The starting design is a 71-residue helical minibinder set against a TIGR02391 family protein from Micrococcales. Its first two helices and the loop between them make most of the contacts.

Target sequence: MVSSASALFADNQYDSAVTEAMKSVEVRVRRLTGLELSGAALMQEVFKPKSFMLDVGVEEGRSGSDEREGFFYLFRGAMVGIRNPKAHELAQGDDPHEALEALALASLLHRRMDIAEERLT

Starting binder: SPRARREELLLFALVSAVADGMDPSDRLVRSIARALRRSPSLRRFFEREAEEVDTPRVRRFRRRVERELRR

The two are predicted to dock like this:
């Protein structure tokens, strides 16, 4: 009964689900922009303030500028700190709470991607 | 039980991420199907959540999982 938190997703499936969620974010960004970059470099190019290629913001004015800059860091940080297996090798594979938090972040990023994608059409 | 609750929460978070745009690999889909096969209560939970979050992305995900369950 002990350590059955991983029984549902045997063989470190929590890490796999989190990594896959963040890879899915990256793939979607690449698809929408056509760039041949990856990871943090992709997010840097796509979401850099003042010349973003995808607009994920919902606010206007100064608040909107701060929001877009914030998401620039979130997209980039997700690639560096969560998607890379080495960055969370010991922490996320063993802690279902961190897995839940990482999946929620991926969900947030995807929801903002819906906004950006709709603006392209 | 606390353990079962954690499994349900993780599955809920995964279904939510799929609804929002995550595209799970075939490997992850197979892992989910194996878990649902071993746990009828978790399978009922999955079916309820997927029915409640009834979007094109979730419907496609459900079909992939169901296909694996039949194998």

Binder helix 1 lies along the target's Pro96, Leu100 and Leu103, while helix 2 covers target Leu8, Phe9, Gln13 and Ala17. All structures and outcomes here come from computational prediction, not from experiments. Each mutant is compared with the reference, meaning the best design up to that point.

The first mutation is Ile32Leu, where the helix 2 isoleucine touches target Phe9. This presumably makes the binder inferior to the reference. The mutant cannot be placed reliably, so one can only guess that moving the side chain's branch spoils the fit.

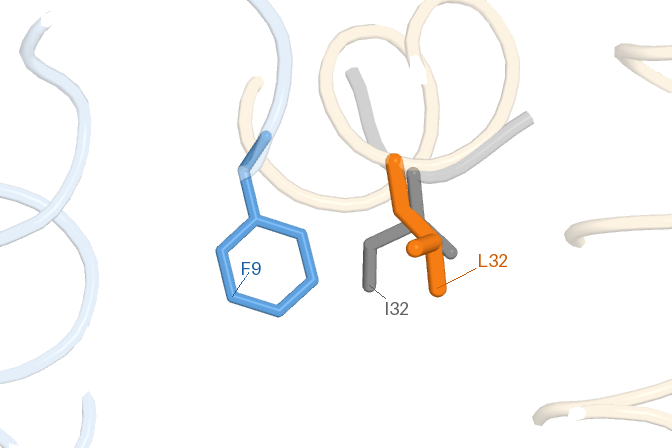
Ile32Leu beside target Phe9, with the old side chain gray, the new one orange and target residues blue. In every panel, a dashed line is a polar contact in that particular model; the text goes by what most predictions agree on, which may be fewer bonds.

Leu28Asn replaces a helix 2 leucine resting against target Ala17 and Glu20. The mutant is predicted to underperform the reference. Its binding mode is uncertain, but a polar amide is probably a poor cover for the alanine's methyl group.

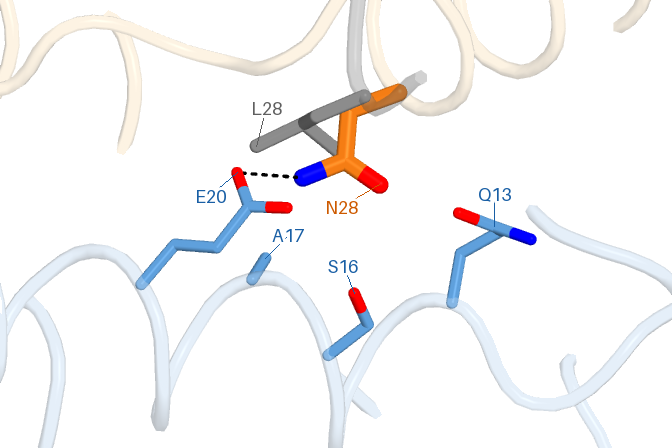
Leu28Asn with target Gln13, Ser16, Ala17 and Glu20.

Ala17Asn changes a helix 1 alanine that only grazes target Leu103 and Ser107. The mutant shows a predicted gain in affinity and becomes the reference. The asparagine reaches target Ala21 and hydrogen-bonds to the backbone of Leu103, likely filling spare room while satisfying its own amide. Binder Asp20 meanwhile trades target Ser107 and Arg111 for His110.

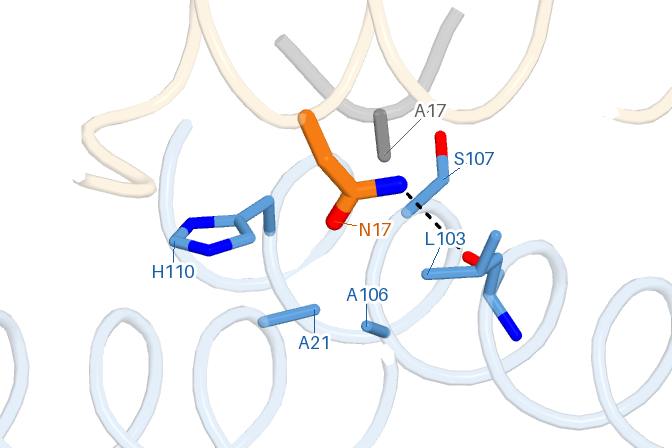
Ala17Asn with target Ala21, Leu103, Ala106, Ser107 and His110.

Leu10Phe alters a helix 1 residue touching target Leu8, Phe9 and Tyr14. This variant is expected to be a stronger binder, and it is carried forward. The ring gives up Leu8, keeps Phe9 and Tyr14, and adds target Ala17, Leu100 and Leu103. It appears to fill a hydrophobic pocket that leucine only partly occupies.

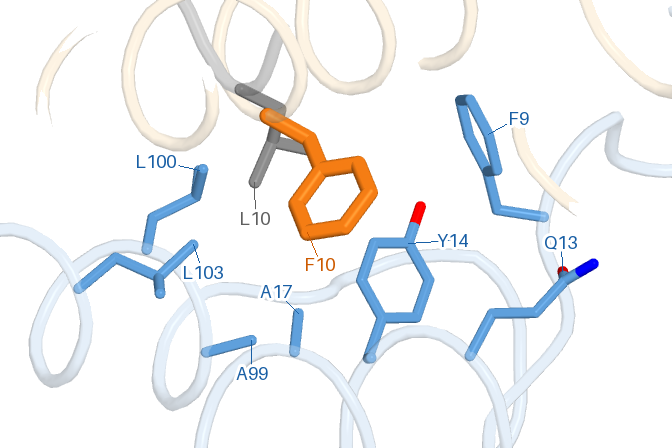
Leu10Phe among target Phe9, Tyr14, Ala17, Leu100 and Leu103.

Ser39Tyr swaps a loop serine lying against target Leu8. With tyrosine in place, the binder is modelled to bind far more loosely. No dependable pose emerges, and the ring may simply be too bulky for this turn.

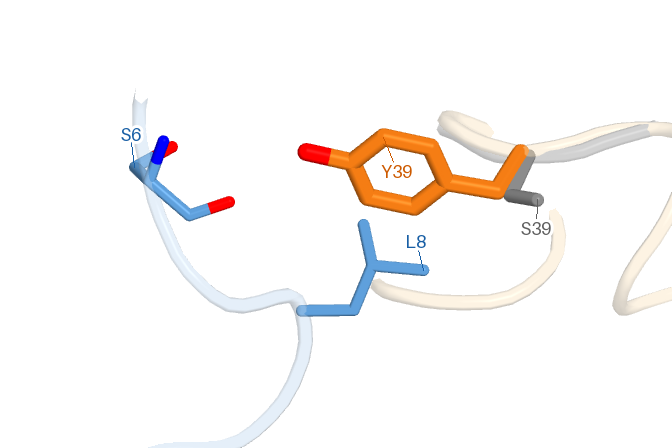
Ser39Tyr laid onto the earlier design's pose, near target Ser6 and Leu8.

Leu9Ile and Pro24Arg come together. The helix 1 leucine contacts target Leu100, and the loop proline just brushes target Glu20. The pair is predicted to disfavor binding strongly. The complex is too uncertain to read, and this mutant alone cannot separate the two effects.

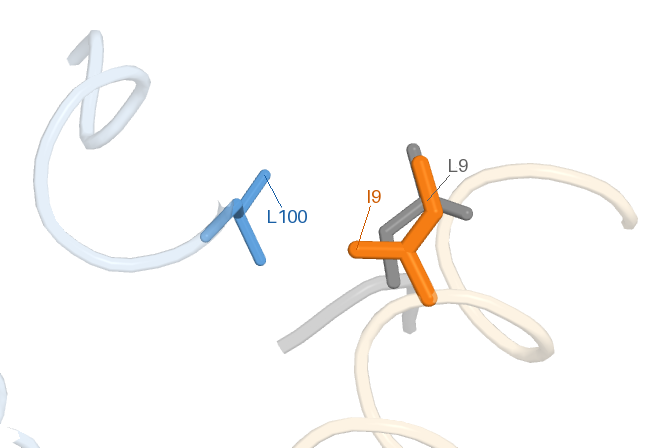
Leu9Ile laid onto the earlier design's pose, beside target Leu100.

Leu28His returns to the leucine over target Ala17 and Glu20. It presumably leaves the binder weaker than the reference. Histidine touches target Gln13, Ser16 and Glu20 and hydrogen-bonds to Ser16, but it leaves Ala17, and binder Ser25 loses a hydrogen bond to Glu20. Together with the asparagine result, this suggests that nonpolar cover matters more here than a new polar bond.

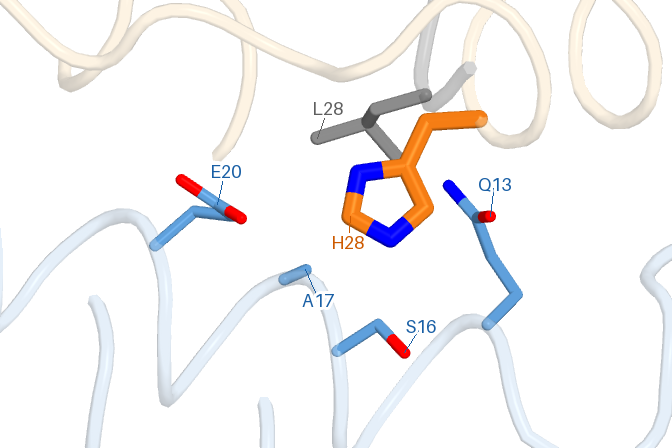
Leu28His with target Gln13, Ser16, Ala17 and Glu20.

Glu7Trp removes a helix 1 glutamate that hydrogen-bonds to the backbone of target Leu8 and touches Leu8 and Phe9. In the prediction, the mutant falls short of the reference. Tryptophan meets target Ala5, Phe9 and Pro96, but the hydrogen bond is gone. The carboxylate probably pins this target loop in a way that bulk cannot.

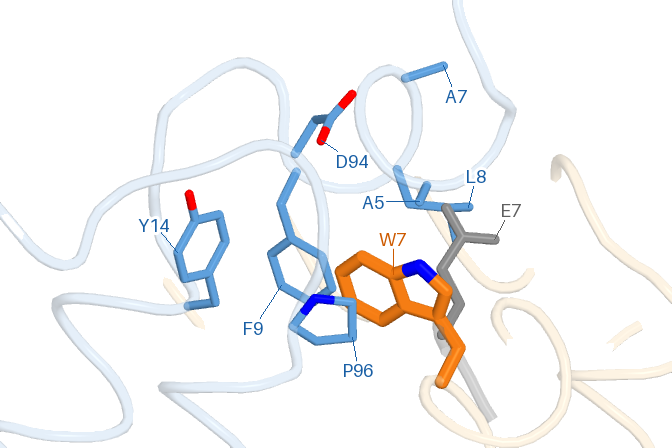
Glu7Trp near target Ala5, Leu8, Phe9 and Pro96.

Pro24Gln changes only the loop proline that skims target Glu20. The mutant shows a large predicted loss of affinity and has no well-defined pose. So faint a contact hardly explains that. Proline may instead hold the loop in shape, which would also fit the mutant containing Pro24Arg.

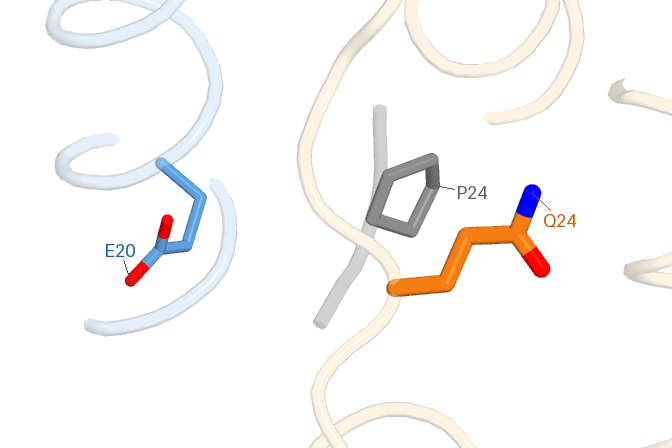
Pro24Gln beside target Glu20.

Arg6Tyr replaces a helix 1 arginine that lies against target Asp95 and Pro96 and forms a salt bridge with Asp95. This variant is computed to be a much weaker binder. Tyrosine touches target Pro96, His97 and Leu100 and hydrogen-bonds to the Pro96 backbone. However, the salt bridge disappears, binder Glu7 loses its bond to Leu8, and binder Phe10 leaves Leu100. The rigid ring may be pushing helix 1 out of position.

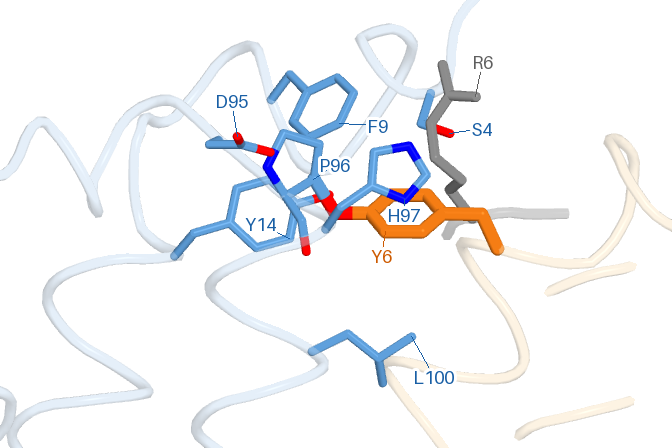
Arg6Tyr with target Asp95, Pro96, His97 and Leu100.

Leu14Phe enlarges a helix 1 residue in marginal contact with target Ala17 and Leu103. The binder is expected to bind about as before, so the reference stays. The ring settles against target Ala17 while binder Met22 loses that same contact. With a few other contacts slipping too, the gain and losses may cancel.

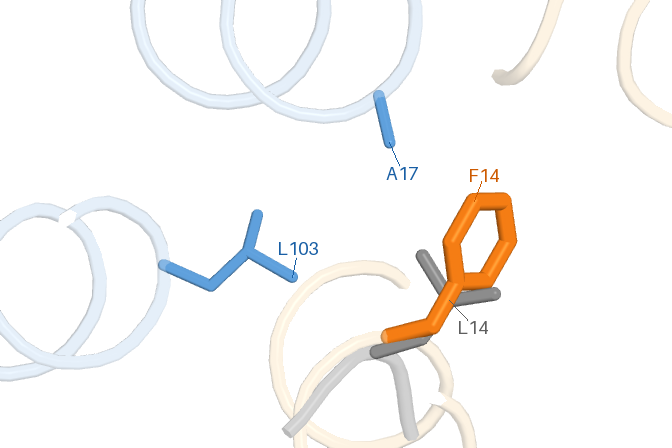
Leu14Phe with target Ala17 and Leu103.

Phe10Trp alters the ring seated among target Phe9, Tyr14, Ala17, Leu100 and Leu103. It is predicted to work heavily against binding. Tryptophan adds target Leu8 and Ala99 but loses Tyr14, and binder Glu7 again drops its backbone hydrogen bond. The pocket seems to have a size limit, with leucine too small and tryptophan too large.

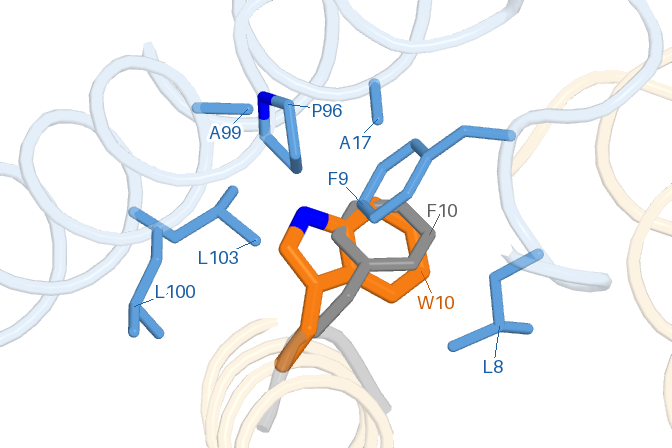
Phe10Trp among target Leu8, Phe9, Ala17, Ala99, Leu100 and Leu103.

Arg6Leu is paired with Ser31Gly. The arginine bridges to target Asp95 and touches Pro96, while the helix 2 serine hydrogen-bonds to target Gln13. Together they presumably make the binder superior to the reference, and both are kept. Leucine lies against target Pro96 and His97, glycine barely reaches Phe9 and Gln13, and binder Leu28 picks up Gln13. Nonpolar contact at position 6 or extra room at 31 could be responsible, so neither gets the credit. The salt bridge, at least, looks dispensable.

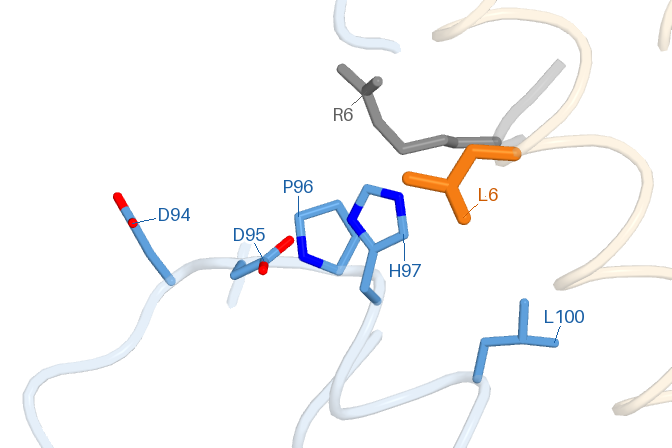
Arg6Leu with target Asp95, Pro96, His97 and Leu100.

Leu6His changes that new leucine on target Pro96 and His97. The mutant is modelled to do worse than the reference. Histidine keeps both neighbors and hydrogen-bonds to the Pro96 backbone, but binder Glu7 and Ala35 lose target Phe9. As with tyrosine, a ring making this bond seems to unsettle contacts elsewhere.

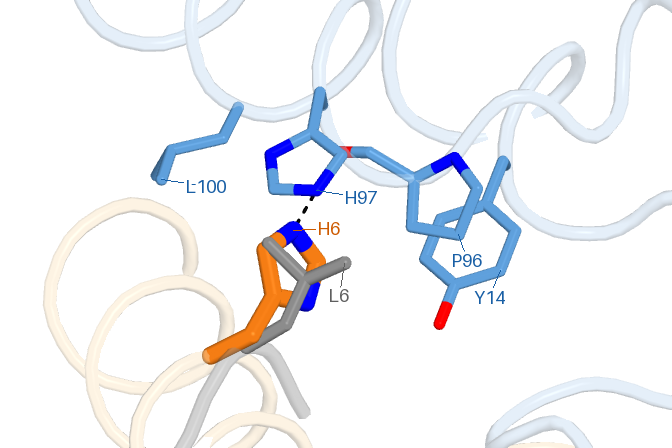
Leu6His with target Tyr14, Pro96, His97 and Leu100.

Leu9Ile now appears alone, at the leucine touching target Leu100. The predicted affinity drops sharply. Isoleucine still touches Leu100, and the only contact lost is between binder Ser39 and target Leu8, which hardly explains the size of the effect. Branching next to the backbone may suit this helix position poorly.

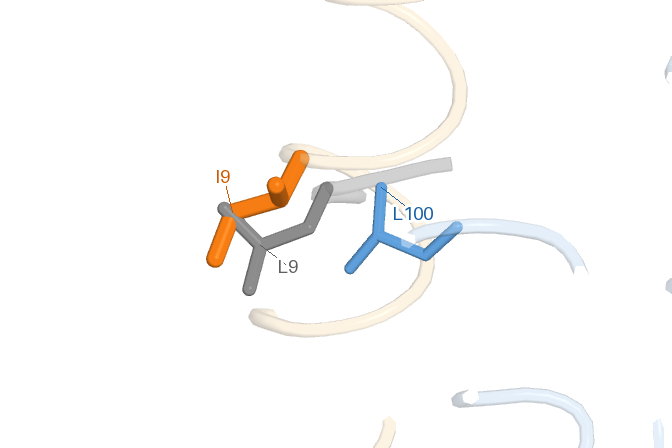
Leu9Ile beside target Leu100.

Arg27Glu reverses the charge of a helix 2 residue with no persistent target contact. This variant is predicted to be a stronger binder and becomes the reference. Glutamate makes no lasting contact either, while binder Arg3 gains target Pro96 and binder Ile32 loses target Phe9. These shifts do not explain the result, though longer-range electrostatics might.

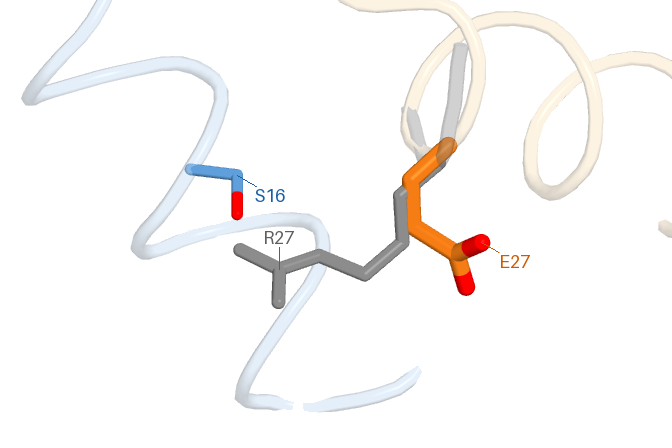
Arg27Glu near target Ser16.

The best design overall carries Arg6Leu, Leu10Phe, Ala17Asn, Arg27Glu and Ser31Gly. It is predicted to bind far better than the starting design, with a confidently modelled interface.

Final binder: SPRARLEELFLFALVSNVADGMDPSDELVRGIARALRRSPSLRRFFEREAEEVDTPRVRRFRRRVERELRR

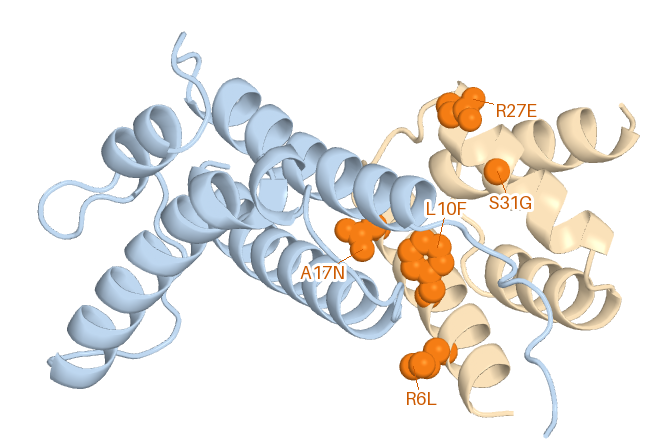
The whole final complex, with the target pale blue, the binder pale orange and side chains that differ from the start as orange spheres.

For this target, the predictions favor a hydrophobic center with closely matched side chains. Binder Phe10 fits among target Phe9, Tyr14, Ala17 and Leu103, with leucines at position 9 against Leu100, at 6 against Pro96 and His97, and at 28 over Gln13 and Ala17. The favored polar groups bond to the target's backbone, binder Glu7 to Leu8 and binder Asn17 to Leu103. Around these, the predictions prefer Pro24, Ile32, a small residue at 39 and glutamate over arginine at 27, while position 14 accepts leucine or phenylalanine.

They disfavor tryptophan at 7 or 10, tyrosine or histidine at 6, polar replacements at 28, and even the mild-looking leucine and isoleucine swaps at 9 and 32. In these models, a new hydrogen bond or a larger ring tends not to pay when it displaces contacts the binder already has.